The target is a thiamine-binding protein domain-containing protein from the PVC group.

Target sequence: MIIQAEVSFYPLRTEAVGIEVNRFLTSLRQSGLQVQTGSMSSRITGELAEVFAALTDAFSEVAVHSEGVLVVKASNACPPAGD

Starting antibody Fv, numbered sequentially along each chain: VH: QVQLQESGPGLVKPSETLSLTCTVSGGSISRGAYYWGWIRQPPGKGLEWIGSINKERNTKYNPSLKSRVTISVDTSKNQFSLKMNSMTAADTAVYYCARMEQWLNLDTDSPLGSTIDYWGQGTLVTVSS VL: QSALTQPPSVSGAPGQRVAISCTGSSANIGAGNYVHWYQQLPRTAPKLLIYGNSVRPSGVPDRFSGSQSGTSASLVITGLQPEDEADYFCQSYDNSLKADVFGTGTKVTVL

Co-folded model of the target and the binder:
């Protein structure tokens, strides 16, 4: 089942906010899924289980270094044509 | 805690192939977006990045060494390996295996460089007749 | 010819401040690529000391700090202690060489 997910990661209690966001996004992009980064969030398209596995890995990597909040909005309702 | 341990012969004859294995414990090569790589240090000298591999077998090699280096991974054994052909005395060095975090240019989506967050203990490889 | 150049040695008395420069180019530090620093104690493997120009991993004392400006970076050790005697290496990605490169290394001596 192909889904789209909009995700935002907010590092907490760290002065290295930009570094932790980069670590999160780099992990997502290394997953092989289609990731589009906007100014306030990223959009991921892929198979349901693969999307959540990638999110689990990315969050786990940043969680070693800082606390954070991950917000996910996932939908199977609007698969993009040709994407 | 992730731990890395190099294994392999400490002595290699000129023109022969070096073969090293790194065993990972306290973590899994199958998890995350890490690269697993090799760095070397000639005695009393600086550090040189050799190359790296991820769980999907995507490789990155130092272009100066690429023609004679092969890095492989065996996720079922939680190991990765280095083979370096045509060894010479100039290749005498301490060889380290390492876990590497990747960095991304968020504006261009280009993968850039790495940070080594865990190092193995290192193994001296001497190239001598 | 190294892409990242460091002074061969620096020294200071206990409690003093030392600074280690890492001079790069527009192909590496000047391109906005991060600078990382490693400490190598005698006869040991290097250990990550600073990453992302200025971030200290957990367990690294706050007397270590990193900065970057232009094509160069700096590691500063304040309150120098005997256990800080080691070799220090900077690292960055070089866009021209398409490789991670290390600085020439600096030996810190505590007097």
């Amino acid at each position: 089942m192909i889904i789209q997910a909009e995700v935002s990661f907010y590092p907490l209690r760290t002065e290295a906010v930009g570094i932790e966001v980069n670590r999160f996004l780099t992990s997502l992009r290394q997953s092989g899924l289609q990731v589009q980064t906007g100014s306030m969030s990223s959009r991921i398209t892929g198979e349901l289980a693969e999307v959540f596995a990638a999110l689990t890995d990315a969050f786990s990597e940043v969680a070693v270094h800082s606390e954070g909040v991950l917000v996910v909005k996932a939908s199977n309702a609007c698969p993009p044509a040709g994407d | 805690q992730v731990q890395l341990q190099e294994s392999g012969p400490g002595l290699v004859k000129p023109s022969e192939t070096l073969s090293l294995t790194c065993t990972v414990s306290g973590g899994s090569i199958s998890r995350g977006a890490y690269y697993w790589g090799w760095i070397r240090q000639p005695p009393g000298k600086g550090l040189e990045w050799i190359g790296s591999i991820n769980k999907e077998r995507n490789t990155k090699y130092n272009p100066s060494l690429k023609s004679r280096v092969t890095i492989s991974v065996d996720t079922s054994k939680n190991q990765f390996s280095l083979k370096m052909n045509s060894m010479t005395a100039a290749d005498t060095a301490v060889y380290y295996c390492a876990r590497m975090e990747q960095w991304l240019n968020l504006d261009t989506d280009s993968p850039l460089g790495s940070t080594i967050d865990y190092w193995g203990q290192g193994t001296l490889v001497t190239v001598s007749s | 010819q190294s892409a990242l150049t460091q002074p061969p040695s620096v020294s200071g008395a206990p409690g003093q401040r030392v600074a280690i420069s890492c001079t790069g180019s527009s192909a590496n530090i000047g391109a906005g690529n991060y600078v990382h620093w490693y400490q190598q104690l005698p006869r040991t493997a290097p250990k990550l000391l600073i990453y992302g120009n200025s971030v200290r991993p957990s367990g690294v004392p706050d007397r270590f700090s990193g900065s970057q400006s232009g094509t160069s970076a700096s590691l500063v050790i304040t309150g120098l202690q005997p256990e800080d005697e080691a070799d220090y290496f900077c690292q960055s990605y070089d866009n021209s060489l398409k490789a991670d490169v290390f600085g020439t290394g600096t030996k810190v001596t505590v007097l």

None of these binders has been made or assayed, so every structure and binding effect below is a prediction.

## VH R31L

In the starting design, which is the current lead, VH R31 in CDR-H1 forms a salt bridge with target D57. The mutation to leucine is predicted to be neutral, and the lead stands. Leucine only grazes D57, while VH A33 gains a backbone hydrogen bond to target Q30. The bridge seems dispensable, perhaps because VH K55 also pairs with D57.

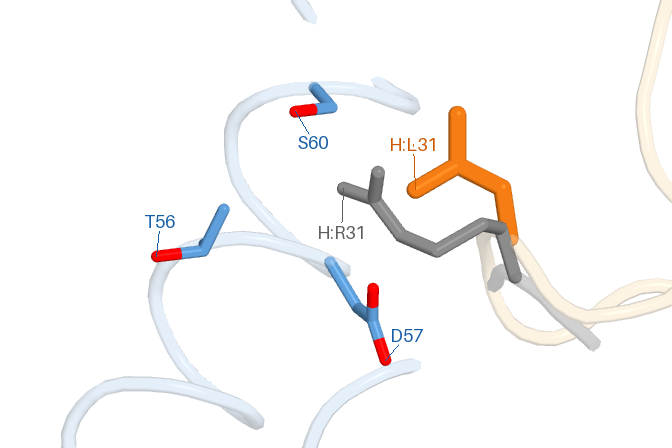
VH R31L beside target T56, D57 and S60, with the old side chain gray, the new one orange and target residues blue. Only one of the repeated predictions is pictured each time, with dashes for its possible hydrogen bonds; the discussion ignores those that don't recur across predictions.

## VH L104Q and P111T

Both positions lie in CDR-H3. L104 packs against target T26 and R29, and its backbone hydrogen-bonds to N22 and T26; P111 has no stable contact. The pair leaves predicted binding about the same and is not kept. Q104 retains both hydrogen bonds and the T26 packing, and T111 stays off the target. Losing the R29 contact and the bridge from VH K55 to target D57 appears tolerable.

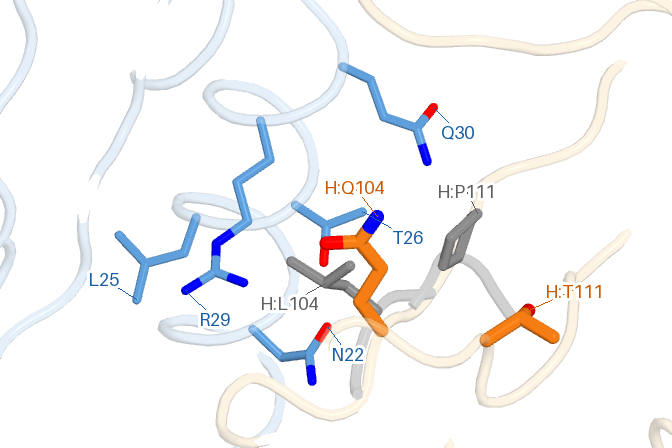
VH L104Q and P111T with target N22, L25, T26, R29 and Q30.

## VL V55L

VL V55 in CDR-L2 rests on target I19. With leucine here, the predicted effect is negative. The longer side chain also reaches target A16, but VL Y51 loses its hydrogen bond and packing with target R23. The extra bulk may disturb a more valuable neighboring contact.

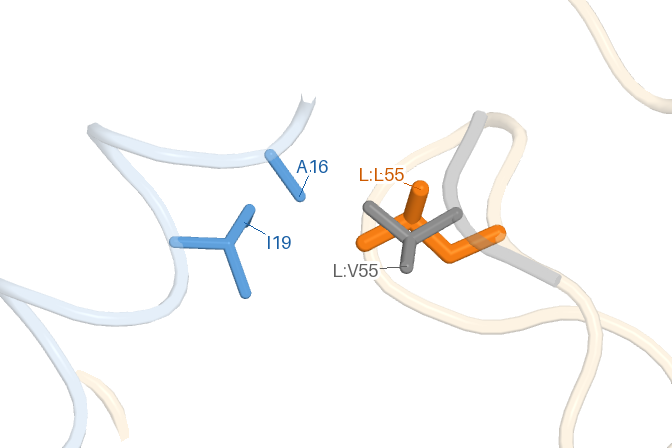
VL V55L next to target A16 and I19.

## VH W103D

VH W103 in CDR-H3 lies across I19, N22 and R23 on a target helix. Aspartate is predicted to be strongly deleterious, and the mutant cannot be placed reliably on the target. A short, charged group probably cannot replace the broad nonpolar face of the indole, even with R23 nearby.

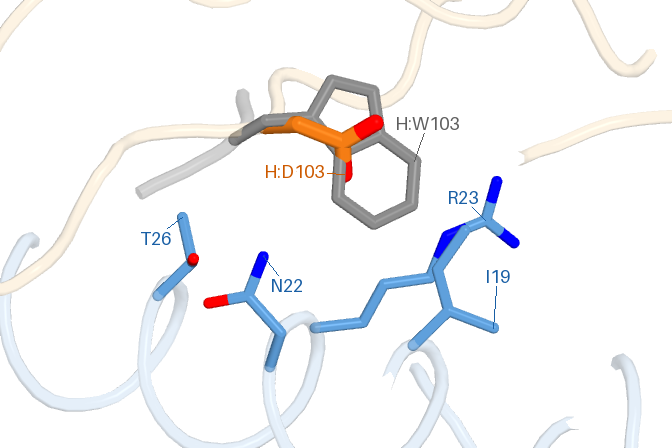
VH W103D with target I19, N22, R23 and T26.

## VL Y51Q

The framework residue VL Y51 packs against target I19 and R23 and hydrogen-bonds to R23. Changing it to glutamine has a large negative predicted effect. No trustworthy binding mode emerges. Glutamine can still form hydrogen bonds, so the missing ring is the likely problem.

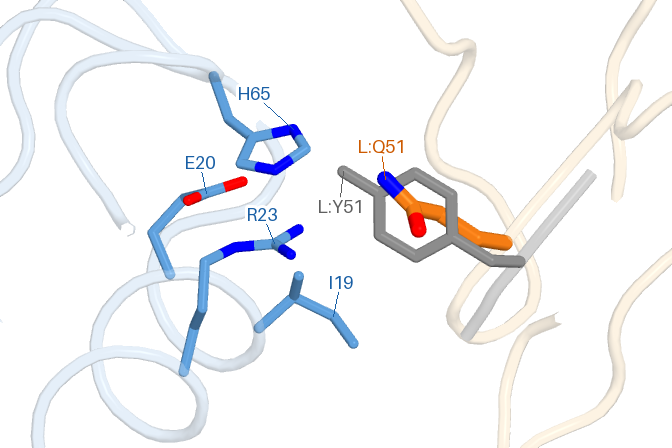
VL Y51Q with target I19, E20, R23 and H65.

## VH L106K and VL Y34G

VH L106 in CDR-H3 sits against target N22 and L25, and VL Y34 in CDR-L1 against I19. Together the mutations are predicted to be highly deleterious, leaving the complex poorly defined. Lysine brings charge to a partly nonpolar patch, and glycine removes a ring from I19. Either could be responsible.

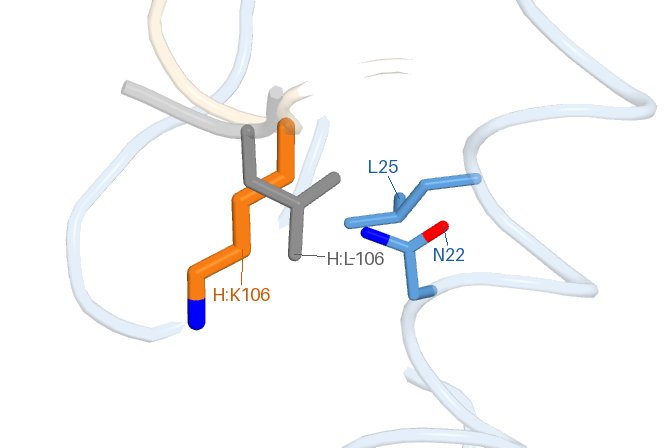
VH L106K beside target N22 and L25.

## VH W103H

This mutant puts histidine in place of the tryptophan covering target I19, N22 and R23. The predicted effect is negative, though milder than with aspartate. H103 keeps I19 and hydrogen-bonds to N22 but loses R23. VL Y51 trades its R23 contacts for a hydrogen bond to target E20, and VH Q102 leaves target Q30. The smaller ring seems to fill the site only partly.

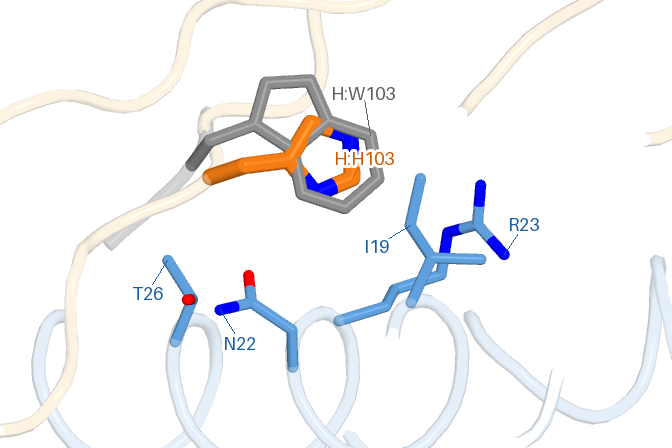
VH W103H with target I19, N22, R23 and T26.

## VH E56K

VH E56 in CDR-H2 has no lasting contact with the target. Lysine is predicted to be beneficial, and this mutant becomes the current lead. K56 hydrogen-bonds to the backbone of target S31 at the end of a helix. Exposed carbonyls there would be expected to suit a positive donor better than a carboxylate.

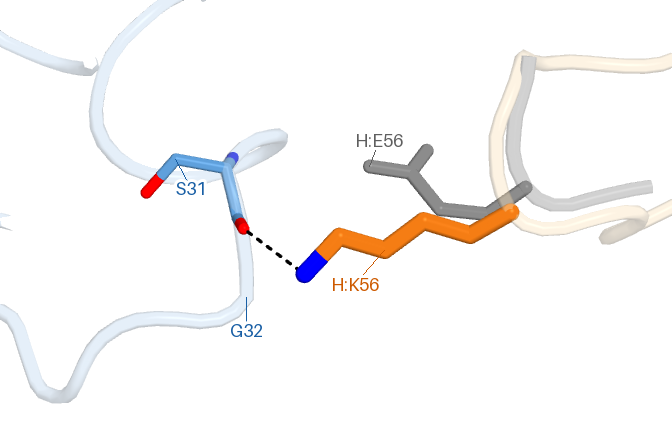
VH E56K near target S31 and G32.

## VL Y51Q with VH K56 present

Glutamine again replaces the tyrosine that engages target I19 and R23, now in the new lead. The predicted effect is strongly negative. Q51 hardly reaches R23, and added packing of VH E101 against that arginine does not compensate. Both backgrounds point to a need for the ring.

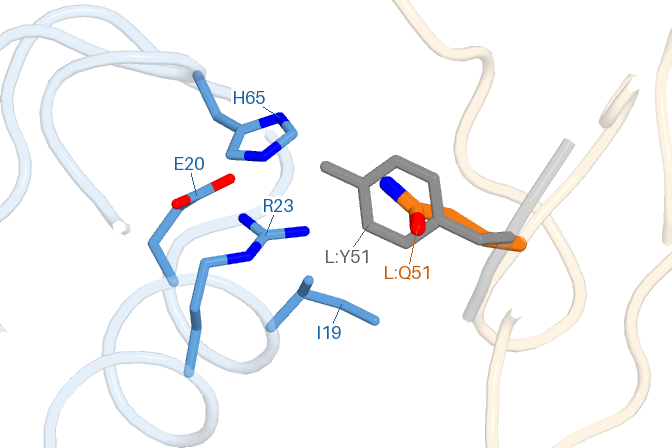
VL Y51Q alongside target I19, E20, R23 and H65.

## VH Y34W and L106V

VH Y34 in CDR-H1 packs against target E61. In the current lead, VH L106 touches target N22, L25 and R29, with a backbone hydrogen bond to R29. The double mutant is predicted to be deleterious. W34 keeps E61 and VH E101 gains packing on target R23, but V106 loses both R29 contacts. Valine's shorter reach is a plausible cause, although the tryptophan may contribute.

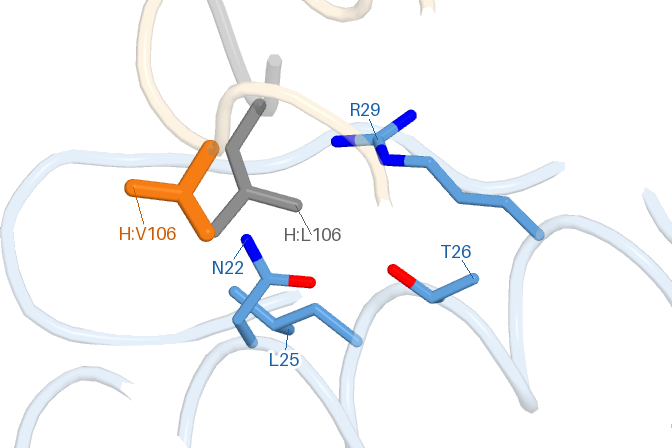
VH L106V with target N22, L25, T26 and R29.

## VH S110E and T115S

Neither of these CDR-H3 residues makes steady contact with the target. The predicted effect of the pair is positive, and both mutations join the current lead. E110 and S115 also stay clear of the target, so contacts do not explain the gain. Loop shape or overall charge may matter, and neither mutation can be credited alone.

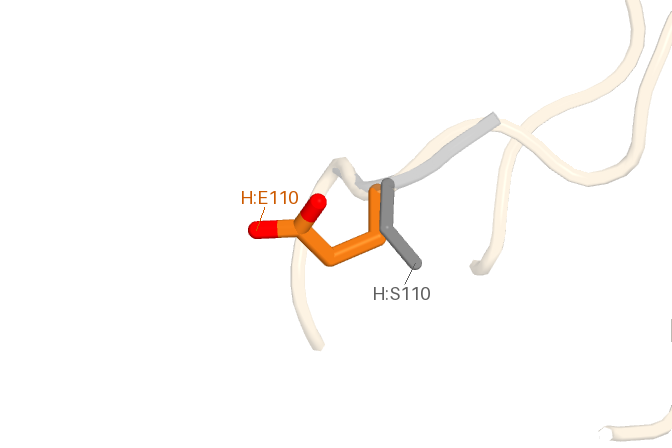
VH S110E, with no target residue close enough to draw.

## VH A33S

VH A33 in CDR-H1 packs against target S27, and its backbone hydrogen-bonds to E61. Serine is predicted to be beneficial and is carried into the current lead. It keeps both contacts and adds hydrogen bonds to S27 and E61. The hydroxyl probably suits these polar neighbors while adding little bulk.

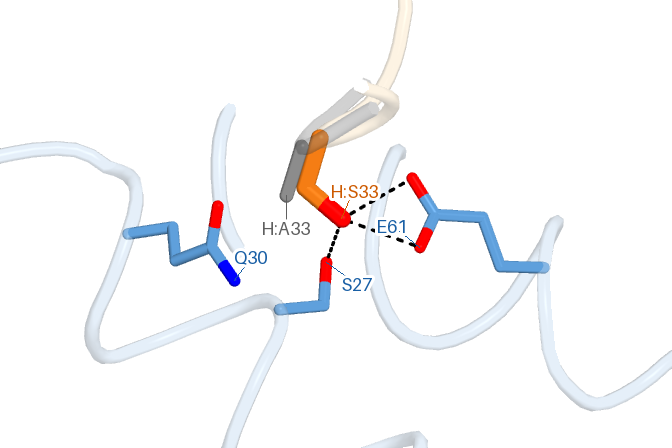
VH A33S among target S27, Q30 and E61.

## VH K56Y and VL V55W

VH K56 bonds to the backbone of target S31, and VL V55 now touches target A16 as well as I19. For the two aromatic replacements, the predicted effect is negative. Y56 merely packs against S31, while W55 extends to target E15. VL Y51 stops packing on target R23, and VH E101 comes close to the like-charged target E61. The disturbance at Y51 echoes V55L and suggests crowding, but the lost lysine bond could matter too.

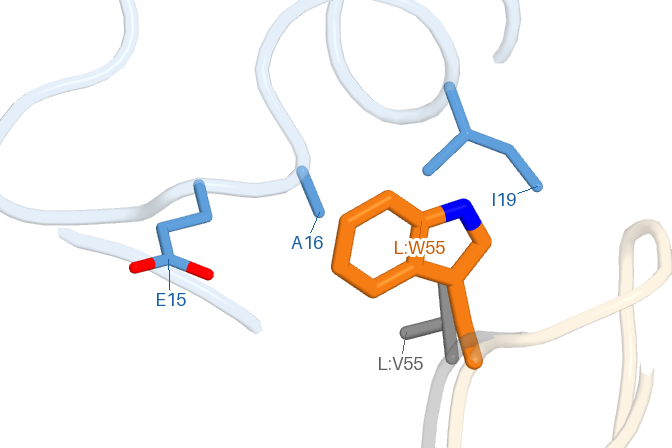
VL V55W with target E15, A16 and I19.

## VH G32P

The backbone of VH G32 in CDR-H1 hydrogen-bonds to target D57. Proline is predicted to be severely deleterious. It packs against D57 but has no amide hydrogen to donate. VH R31 and S33 gain contacts with target E61, while VH K55 loses its D57 bridge, VH Q102 its Q30 packing and VH L104 its bond to T26. The rigid residue probably shifts how the binder sits.

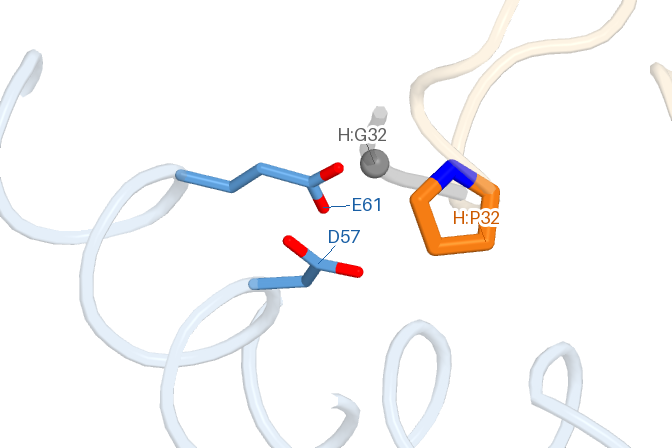
VH G32P beside target D57 and E61.

## VH L104V

Valine replaces the leucine that packs against target T26 and R29 and bonds through its backbone to N22 and T26. The mutation is predicted to be deleterious. V104 loses the R29 packing and the T26 hydrogen bond. The earlier mutant with glutamine here lost R29 without a penalty, so the hydrogen bond is the likelier cause. Valine's branching close to the backbone may hinder it.

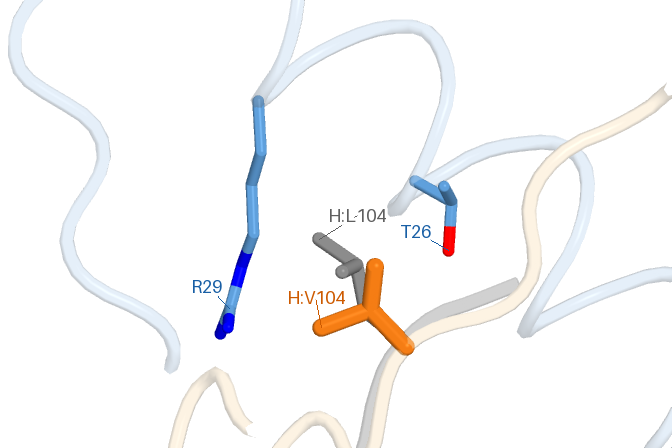
VH L104V next to target T26 and R29.

## VH W103V

Here the tryptophan spanning target I19, N22 and R23 becomes valine. The predicted effect is sharply negative. V103 touches only N22. VL Y51 picks up target E20 and H65, VH Q102 swaps packing for a hydrogen bond at target Q30, and VH K55 and L104 lose target D57 and R29, respectively. Taken with aspartate and histidine, this suggests that the site needs a large aromatic surface, beyond simple hydrophobicity.

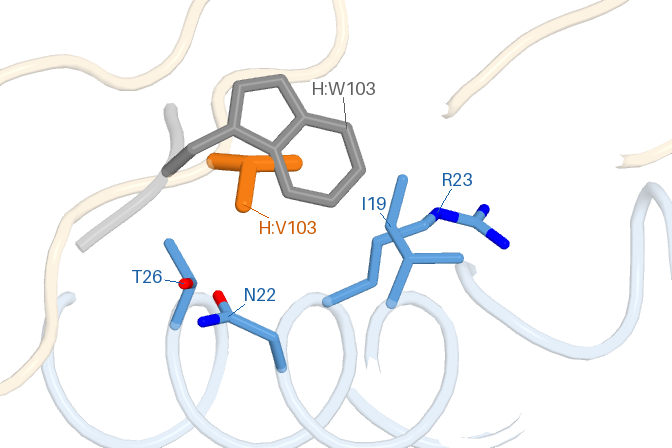
VH W103V with target I19, N22, R23 and T26.

## VL Y34F

VL Y34 leans on target I19. Removing its hydroxyl is predicted to be neutral, so the current lead keeps tyrosine. F34 makes the same contact, which suggests that the ring does the work.

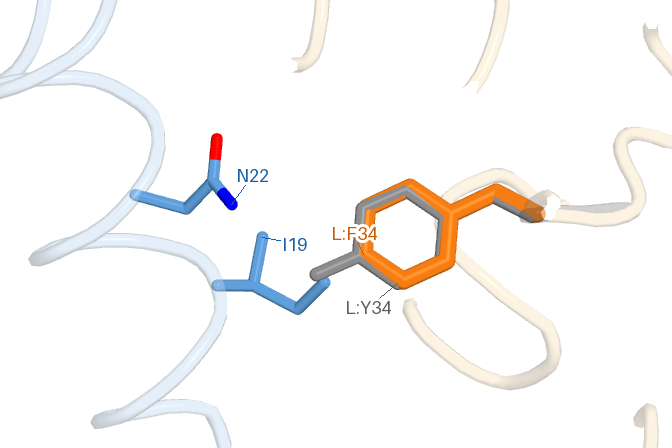
VL Y34F near target I19 and N22.

## Final design

The best design carries VH A33S, E56K, S110E and T115S, with VL unchanged. Its interface is modelled with confidence, and its predicted binding is far better than that of the starting design.

Final sequence: VH: QVQLQESGPGLVKPSETLSLTCTVSGGSISRGSYYWGWIRQPPGKGLEWIGSINKKRNTKYNPSLKSRVTISVDTSKNQFSLKMNSMTAADTAVYYCARMEQWLNLDTDEPLGSSIDYWGQGTLVTVSS VL: QSALTQPPSVSGAPGQRVAISCTGSSANIGAGNYVHWYQQLPRTAPKLLIYGNSVRPSGVPDRFSGSQSGTSASLVITGLQPEDEADYFCQSYDNSLKADVFGTGTKVTVL

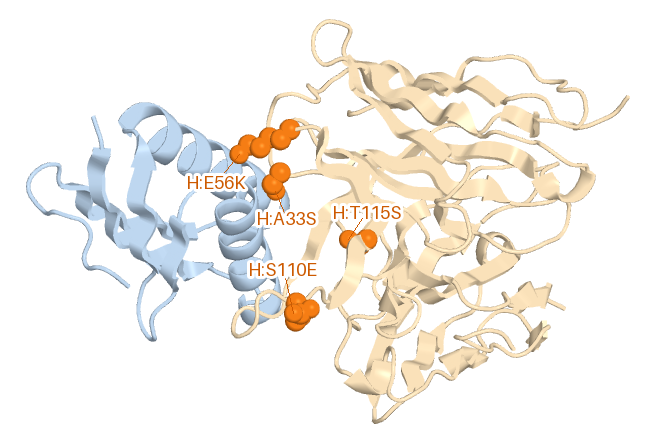
The final complex, with the target pale blue, the binder pale orange and side chains that differ from the start as orange spheres.

## What this target wants

The predictions favor aromatic cover over target I19, N22 and R23, above all tryptophan at VH 103 and tyrosine at VL 51. Tyrosine or phenylalanine serves at VL 34, and VL 55 does best as a compact valine. Along the same helix, they favor backbone hydrogen bonds from VH 104 to target N22 and T26, and a leucine at VH 106 that reaches target L25 and R29, though that position was only changed in double mutants.

On the polar side, the preferred residues are glycine at VH 32 for target D57, serine at VH 33 for target S27 and E61, and lysine at VH 56 for the target S31 backbone. VH E110 and S115 help as a pair for reasons that remain unclear. The salt bridge from VH R31 appears optional, while those from VH E101 and D109 to target R23 and R29 persist but were never probed directly.

The changes to avoid, by these predictions, are smaller side chains at VH 103, loss of the ring at VL 51, added bulk at VL 55, valine at VH 104 and proline at VH 32.